# Side-chain swaps in a minibinder against cytochrome c4

The target is bacterial cytochrome c4.

Target sequence: MNKWFITAIIALSIGFNLAHAAGNADEGKNKAAICAGCHGADGNSPINPLWPKIAGQSPRYIEKQIKDFKSGARVDQTMSPMAMPLSDQDIADLAAYYSSQKRQIGEAAADKVRTGEAIYRAGNLETGVAACMACHGPAGSGNPQANFPGIAGQHAPYVEKALKDFRDGKRTNDASKMMQGVASRMSDEEMAAVAQYVQGLSR

Starting binder sequence: MENLTEEQKEEVYDLLEEVYKYLALAILSEKQGKDDGYAEKFKEAYEKAVKKYPDYFEPNIPKSISEFKEQLKKQLQQ

Predicted starting complex, target first:
Amino acid sequence: MNKWFITAIIALSIGFNLAHAAGNADEGKNKAAICAGCHGADGNSPINPLWPKIAGQSPRYIEKQIKDFKSGARVDQTMSPMAMPLSDQDIADLAAYYSSQKRQIGEAAADKVRTGEAIYRAGNLETGVAACMACHGPAGSGNPQANFPGIAGQHAPYVEKALKDFRDGKRTNDASKMMQGVASRMSDEEMAAVAQYVQGLSR
Amino acid sequence: MENLTEEQKEEVYDLLEEVYKYLALAILSEKQGKDDGYAEKFKEAYEKAVKKYPDYFEPNIPKSISEFKEQLKKQLQQ
């Protein structure tokens, strides 16, 4: 009797404190229909490799990206209008849902994987390309506290396009211009190679 | 798509982007009670894509908004 009342009181207090902080994955699944058309029901975006996998991504990163599409800090002809009608609670619920999904890992092209690994782990000292793993981790898992996304297993065409968009100033929603700074020093060949390495990166 | 050149694959990706863009916008407009002409743009984009790459688009991509909605319902029930 007393254990159930104590649990109920604690749950009520936690729920009251979390009303604005956390999303509900079951509610996110109920809201995911239009998202799933491109990203798939599980968030692995199987139809077009230019569409990012969002399965297993940090919920904080997903929330930021949807909010940035909604505000115009990040622009895409499809995602910007899709984000516009979403409330803060909708965004949190969708982020909880897709973050709970399992990301599928791709394969790296054999002729690019060695060069891609070198750029990912060590950068390029001659041109000043920073090592990707310094922020995204040796396994590509990202850093949720710093809001650095998990990139392991991401579609190589999307990674390459994102790097080019940062380099070209088409995407500028990165904190302190960190990705713009990294991408601005990369060649097309380095972008293609590291994108392939990341696509096959697991863990 | 394994019989396509890399240039042809890039064109298929661009056609997919246009088809799904207008499909998503048409559904959004319908939910908002608007007629923005996106259903017609979807039909045009789909017909263009099927004309260029019928073997890919006909069996893999929904032909209509109603067919797409049915596929989404089934996916999310799993």

All structures here are computed, so every effect on binding is a prediction, not a measurement.

## 1. Positions 20 and 76

The first candidate changes binder tyrosine 20 to leucine and leucine 76 to phenylalanine. Computed binding goes up, and this becomes the working design.

On helix 4, Leu76 touches the target's Ala33 and Ala41, while the larger phenylalanine also reaches Lys29, Ala32 and Ala36. A flat, nonpolar ring plausibly suits this alanine-rich surface. On helix 1, Leu20 keeps target Cys38 and Trp51 but trades Ile47 for Gly37, and binder Tyr13 loses its backbone hydrogen bond to target Asn48. This candidate alone cannot show which swap helps.

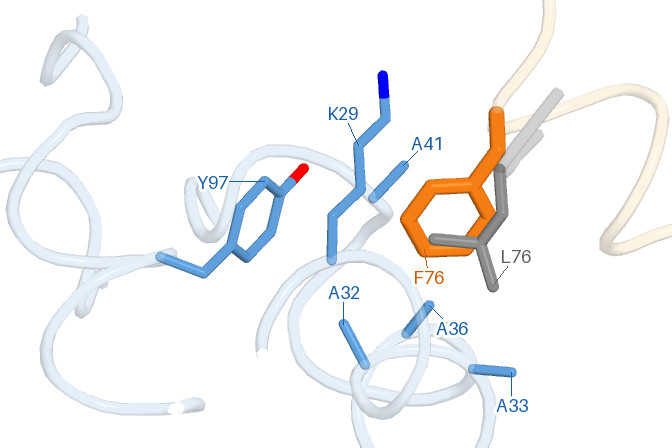
Leucine 76 to phenylalanine, with the old side chain in gray, the new one in orange and target residues, including Lys29, Ala33 and Ala36, in blue. The close-ups each come from a single predicted structure, whose polar contacts are dashed; the description keeps to bonds found in a majority of the models.

## 2. Position 52

Changing lysine 52 to phenylalanine, on the binder's helix 2, gives a candidate that ranks better, and the swap is kept.

Neither side chain makes lasting contact with the target, and the only change elsewhere is that binder Leu72 loses touch with target Ala33. The contacts do not explain the gain.

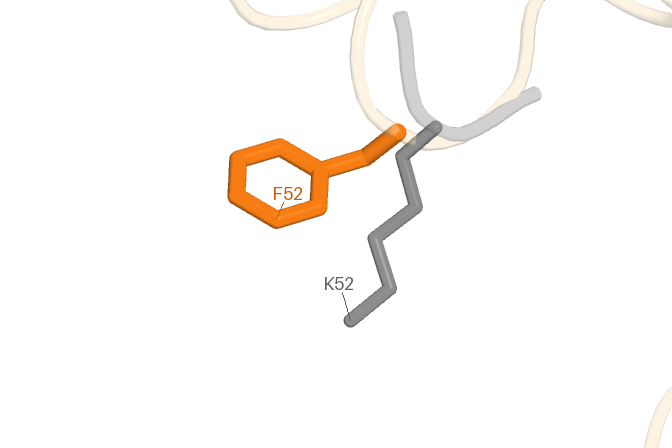
Lysine 52 to phenylalanine, with no target residue near enough to be drawn.

## 3. Positions 17 and 24

Two swaps on binder helix 1 come together: glutamate 17 to valine and alanine 24 to tyrosine. The candidate ranks far worse and is set aside.

In the working design, Glu17 hydrogen bonds to target Trp51 and Thr78, and Ala24 lies against target Ile34 and Met82. The candidate cannot be placed reliably on the target, so its contacts are unknown. Valine's side chain cannot form hydrogen bonds, and tyrosine needs much more room than alanine, so either swap could be responsible.

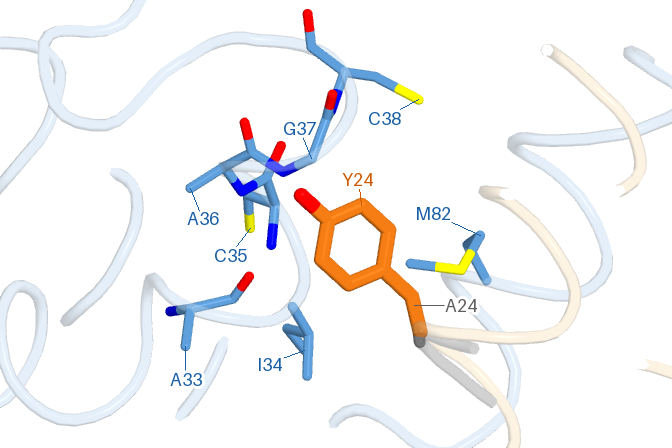
Alanine 24 to tyrosine, with the candidate laid onto the earlier design's pose near target Ile34, Gly37, Cys38 and Met82.

## 4. Position 24

Here the only swap is binder alanine 24 to phenylalanine. Computed binding drops sharply, and Ala24 stays.

Again no dependable arrangement of the two proteins emerges. Alanine's methyl group already reaches target Ile34 and Met82, so an aromatic ring probably has nowhere to go. Such crowding could also account for the previous candidate, though it does not clear Val17.

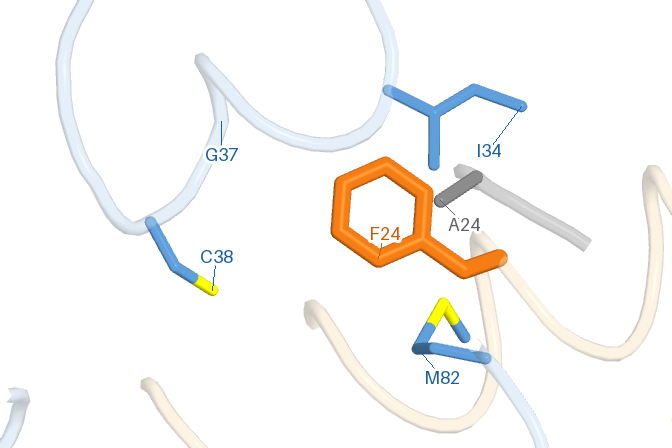
Alanine 24 to phenylalanine, beside target Ile34, Gly37, Cys38 and Met82.

## 5. Position 20

This candidate changes binder leucine 20 to tyrosine, the starting residue. It ranks better and becomes the working design.

Tyr20 gives up target Gly37 and regains Ile47, alongside Cys38 and Trp51. Binder Tyr13 recovers its backbone hydrogen bond to target Asn48 and settles against Pro49 and Leu50, although binder Leu16 and Glu17 lose some packing. The ring seems to seat helix 1 more favorably along this target loop. By inference, the first candidate owes its gain to Phe76.

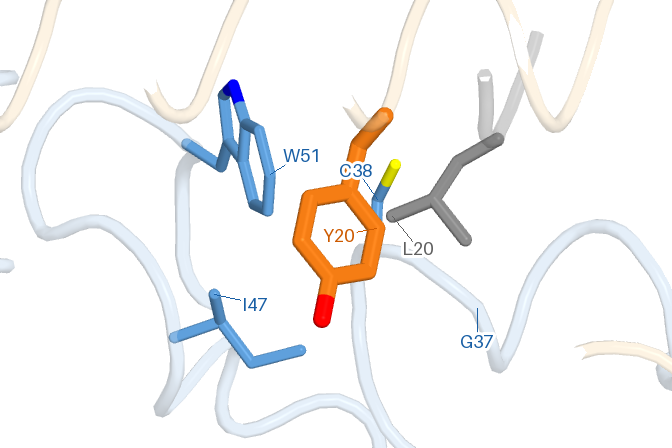
Leucine 20 to tyrosine, among target Gly37, Cys38, Ile47 and Trp51.

## 6. Position 17

Swapping binder glutamate 17 to leucine sends computed binding far down, so the working design is unchanged.

Glutamate hydrogen bonds to target Trp51 and Thr78, despite lying near the like charge of target Asp76. Leucine removes that charge but only grazes Trp51 and Thr78. A new contact between binder Leu72 and target Ala36 does not make up the difference. The likely lesson is that position 17 needs a side chain able to hydrogen bond.

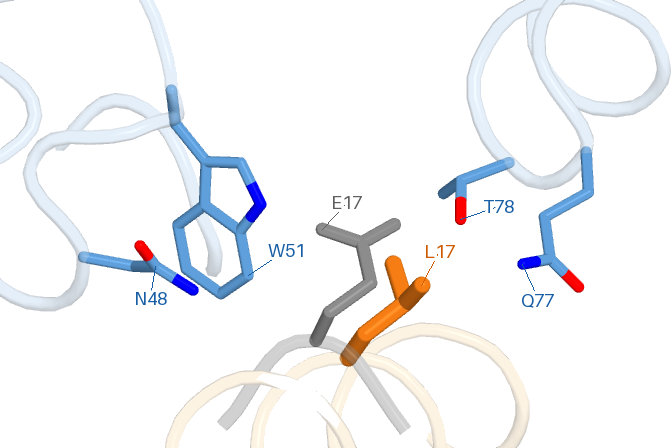
Glutamate 17 to leucine, near target Asn48, Trp51, Gln77 and Thr78.

## 7. Position 27

Next comes isoleucine 27 to tyrosine, on binder helix 1. The candidate ranks about the same, and the swap is not kept.

Both side chains rest against target Ile34, and elsewhere binder Leu72 picks up target Ala36. The larger ring finds no new partner, which suggests that this position has room for bulk but little use for it.

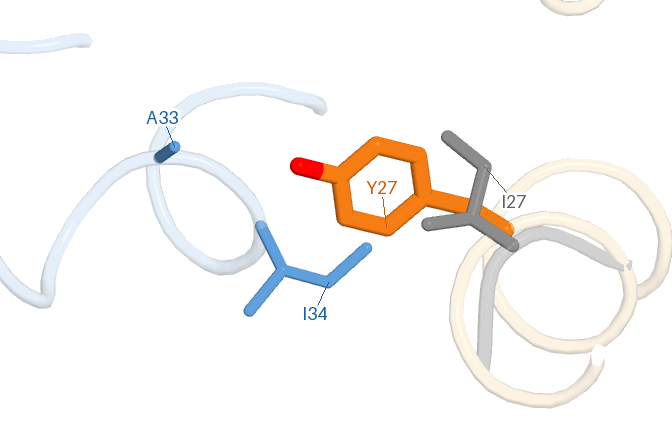
Isoleucine 27 to tyrosine, next to target Ala33 and Ile34.

## 8. Positions 20 and 28

The binder's helix 1 takes two swaps, tyrosine 20 to phenylalanine and leucine 28 to aspartate. Computed binding falls steeply, and neither is carried forward.

Tyr20 normally meets target Cys38, Ile47 and Trp51, and Leu28 meets target Met82. With the swaps, the binder's placement is too uncertain to read. Phenylalanine removes just a hydroxyl group, whereas aspartate puts a charge beside a nonpolar methionine. Chemistry makes Asp28 the likelier cause, but neither swap is tested alone.

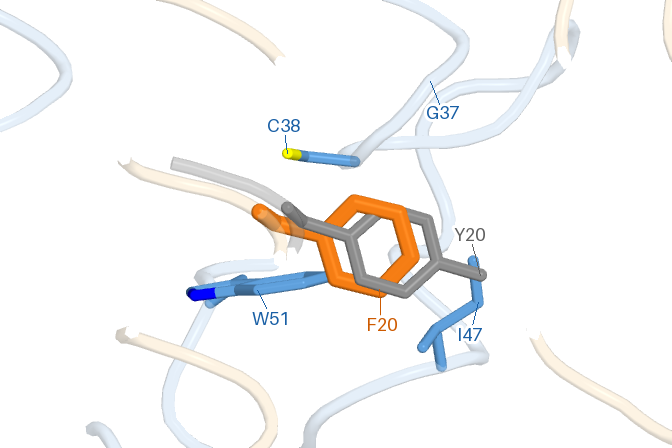
Tyrosine 20 to phenylalanine, with the candidate laid onto the earlier design's pose beside target Cys38, Ile47 and Trp51.

## 9. Positions 13 and 76

This candidate changes binder tyrosine 13 to glutamate and phenylalanine 76 to glutamate. It ranks far worse, and both rings stay in the working design.

Tyr13 covers the target loop at Asn48, Pro49 and Leu50, while Phe76 covers the alanine-rich patch and reaches target Tyr97. The candidate yields no trustworthy complex. A carboxylate is costly to take out of water, so it is probably a poor substitute at either site, though the two effects cannot be separated.

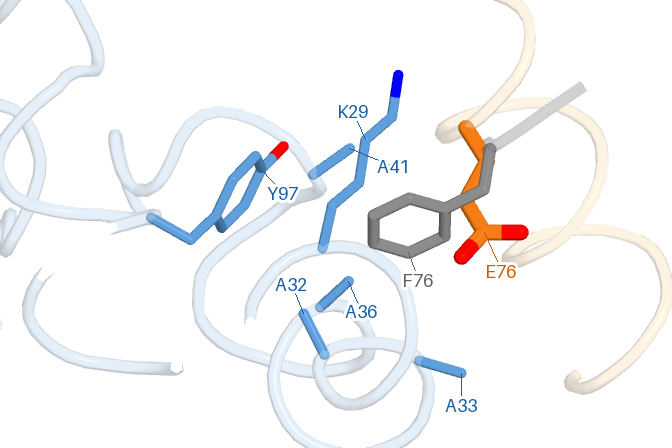
Phenylalanine 76 to glutamate, with the candidate laid onto the earlier design's pose near target Ala32, Ala33, Ala36 and Tyr97.

## 10. Positions 16 and 72

The swaps are leucine 16 to glutamate on binder helix 1 and leucine 72 to isoleucine on helix 4. Computed binding rises, and both join the working design.

Leu16 lies against target Ile47 and Asn48. Glutamate keeps the Ile47 contact and forms a hydrogen bond with Asn48, whose amide is a natural partner for a carboxylate. Ile72 retains leucine's contact with target Ala33 and adds Gly37, where the lack of a side chain allows a close approach. Either change, or both, may supply the gain.

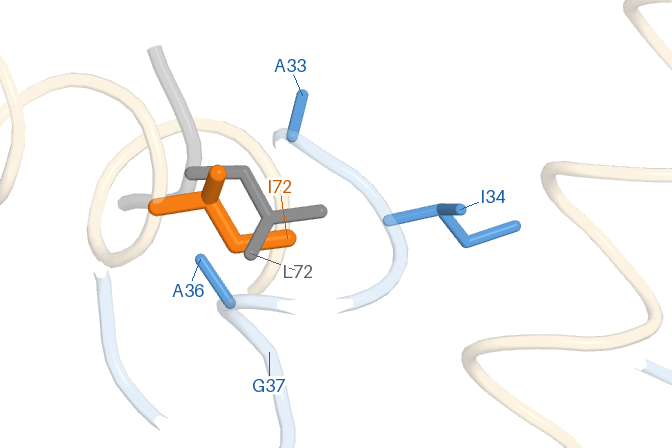
Leucine 72 to isoleucine, beside target Ala33, Ile34, Ala36 and Gly37.

## 11. Positions 13 and 76

Now the binder swaps are tyrosine 13 to isoleucine and phenylalanine 76 to glutamine. The candidate ranks far worse and is dropped.

Without the rings that cover the target's Asn48 loop and alanine-rich patch, the binder again has no convincing position. Neither replacement is charged, so added charge cannot be the whole explanation at these sites. Loss of broad aromatic packing, at one position or both, fits this candidate and candidate 9 alike.

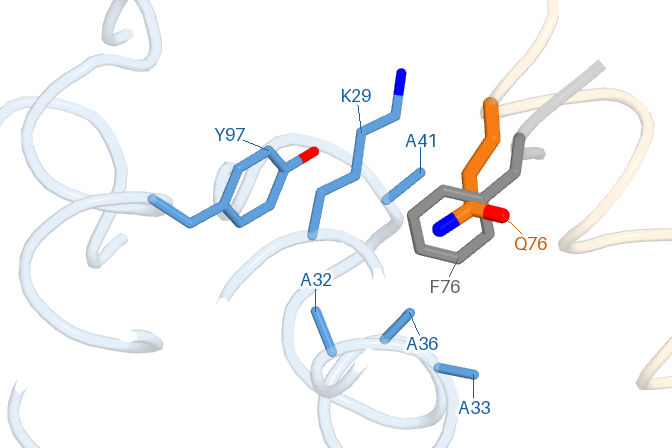
Phenylalanine 76 to glutamine, near target Lys29, Ala32, Ala33, Ala36 and Ala41.

## 12. Position 13

With the single swap of binder tyrosine 13 to glutamine, computed binding goes down. Tyr13 is retained.

Gln13 preserves the backbone hydrogen bond to target Asn48 but loses the packing against Asn48, Pro49 and Leu50. Farther along, binder Glu17 loses its hydrogen bond to target Thr78, and binder Leu28 parts from target Pro85. The ring therefore appears to contribute something the backbone bond alone cannot.

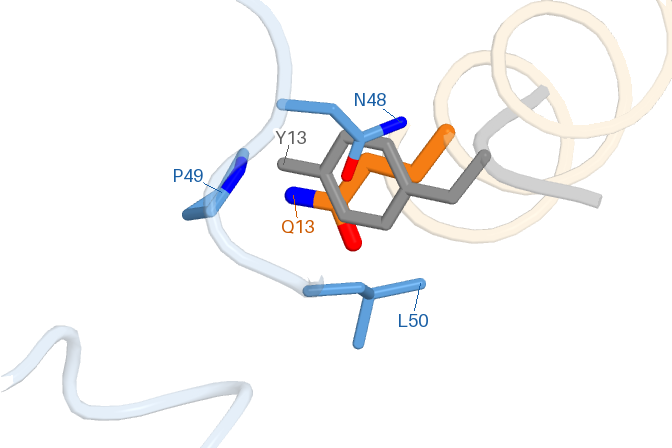
Tyrosine 13 to glutamine, alongside target Asn48, Pro49 and Leu50.

## 13. Position 14

Changing aspartate 14 to asparagine on binder helix 1 leaves computed binding essentially level, and the working design stays as it is.

Asp14 has no consistent partner on the target, and asparagine only brushes target Leu50. Removing a charge at the rim of the interface seems to matter little here.

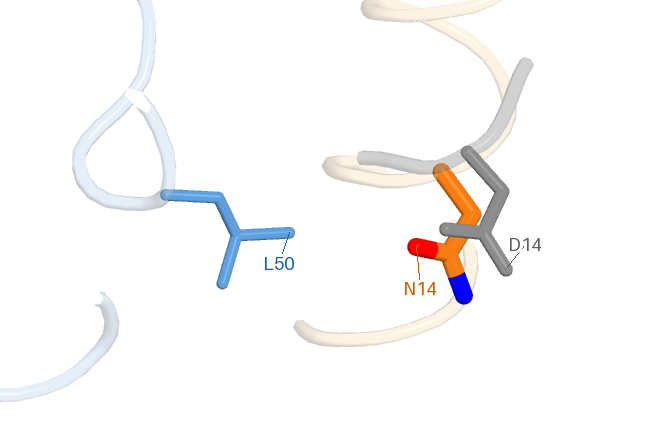
Aspartate 14 to asparagine, near target Leu50.

## 14. Positions 21 and 26

This candidate pairs lysine 21 to tyrosine with alanine 26 to serine, both on binder helix 1. It ranks far worse, and neither swap is kept.

Lys21 lies along target Gln77 and Thr78 and hydrogen bonds to Gln77. The candidate is modeled in a different pose, where Tyr21 instead contacts target Asn143, with a backbone hydrogen bond there and another hydrogen bond to Gln145. These bonds belong to another arrangement, so they are not additions to the old interface. Binder position 26 makes no persistent target contact either way, but an indirect effect of serine cannot be excluded.

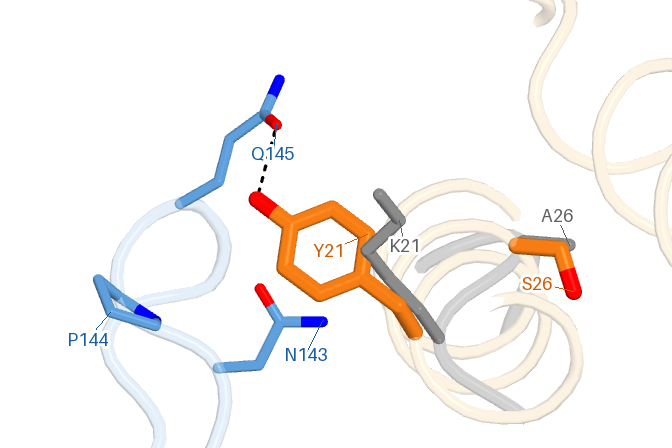
Lysine 21 to tyrosine and alanine 26 to serine, with the old binder laid onto the new pose near target Asn143, Pro144 and Gln145.

## 15. Positions 14 and 17

Binder aspartate 14 to asparagine returns, this time with glutamate 17 to serine. Computed binding goes up, and the working design takes both.

At this stage Glu17 touches target Trp51 and hydrogen bonds to Thr78, but sits near the negative Asp76. Serine hydrogen bonds to Trp51 and carries no charge. Asn14 again only skims target Leu50, and binder Leu28 loses contact with target Pro85.

Since Asn14 alone makes little difference, serine is the probable source of the gain. Unlike leucine, it can relieve the repulsion while still offering a hydrogen bond.

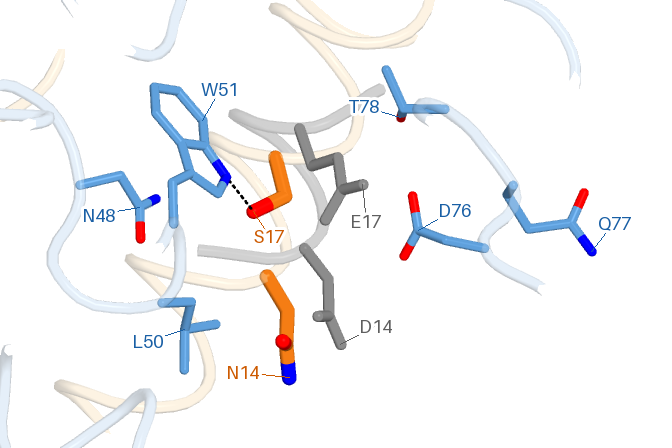
Glutamate 17 to serine and aspartate 14 to asparagine, near target Leu50, Trp51, Asp76 and Thr78.

## 16. Position 25

The swap of leucine 25 to phenylalanine, on binder helix 1, ranks about the same, so Leu25 remains.

Leucine meets target Pro81 and Met82. Phenylalanine keeps both and adds Thr78, while binder Leu28 regains target Pro85. The extra contacts bring no clear predicted benefit, perhaps because leucine already covers the useful nonpolar surface.

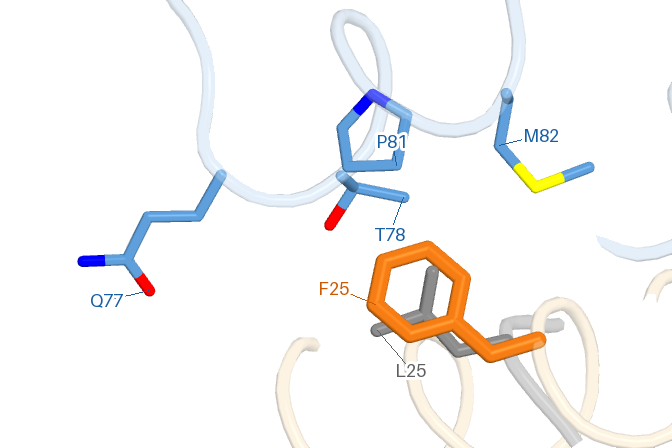
Leucine 25 to phenylalanine, beside target Gln77, Thr78, Pro81 and Met82.

## The resulting design

The best design overall is candidate 15, which ranks far better than the start and has a confidently predicted interface. It differs from the starting binder by Asn14, Glu16, Ser17, Phe52, Ile72 and Phe76.

Final binder sequence: MENLTEEQKEEVYNLESEVYKYLALAILSEKQGKDDGYAEKFKEAYEKAVKFYPDYFEPNIPKSISEFKEQIKKQFQQ

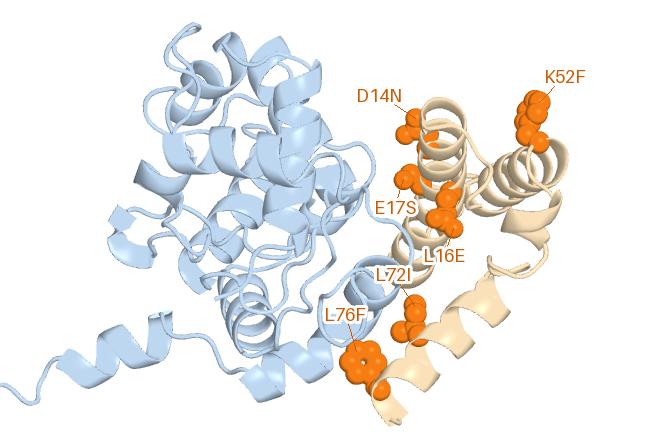
The whole final complex, with the target in pale blue, the binder in pale orange and the side chains that differ from the start as orange spheres.

## What this target wants from a binder

Binder helices 1 and 4 carry the modeled interface, and the predictions favor aromatic side chains at positions 13, 20 and 76. Tyr13 covers target Asn48, Pro49 and Leu50, Tyr20 meets target Cys38, Ile47 and Trp51, and Phe76 spreads over the target's alanine-rich patch. Nearby, binder Phe68 and Ile72 touch target Gly37, and binder Gln75 hydrogen bonds to the backbone of target Ala36 and Ala41.

At binder position 17, the predictions favor a small, neutral hydrogen-bonding partner for target Trp51. Binder Glu16 offers a hydrogen bond to target Asn48, though its benefit is not separated from that of Ile72. Around target Met82, the favored binder side chains are nonpolar: a small alanine at 24 and leucines at 25 and 28. Larger rings at 25 or 27 add little, while Phe52 is favored for reasons the contacts do not reveal.

The clearest things to avoid in the binder are bulk at 24, a nonpolar side chain such as leucine at 17, and loss of the ring at 13. Evidence from paired swaps also argues, less directly, against a polar residue at 76, a negative charge at 28, and tyrosine in place of Lys21.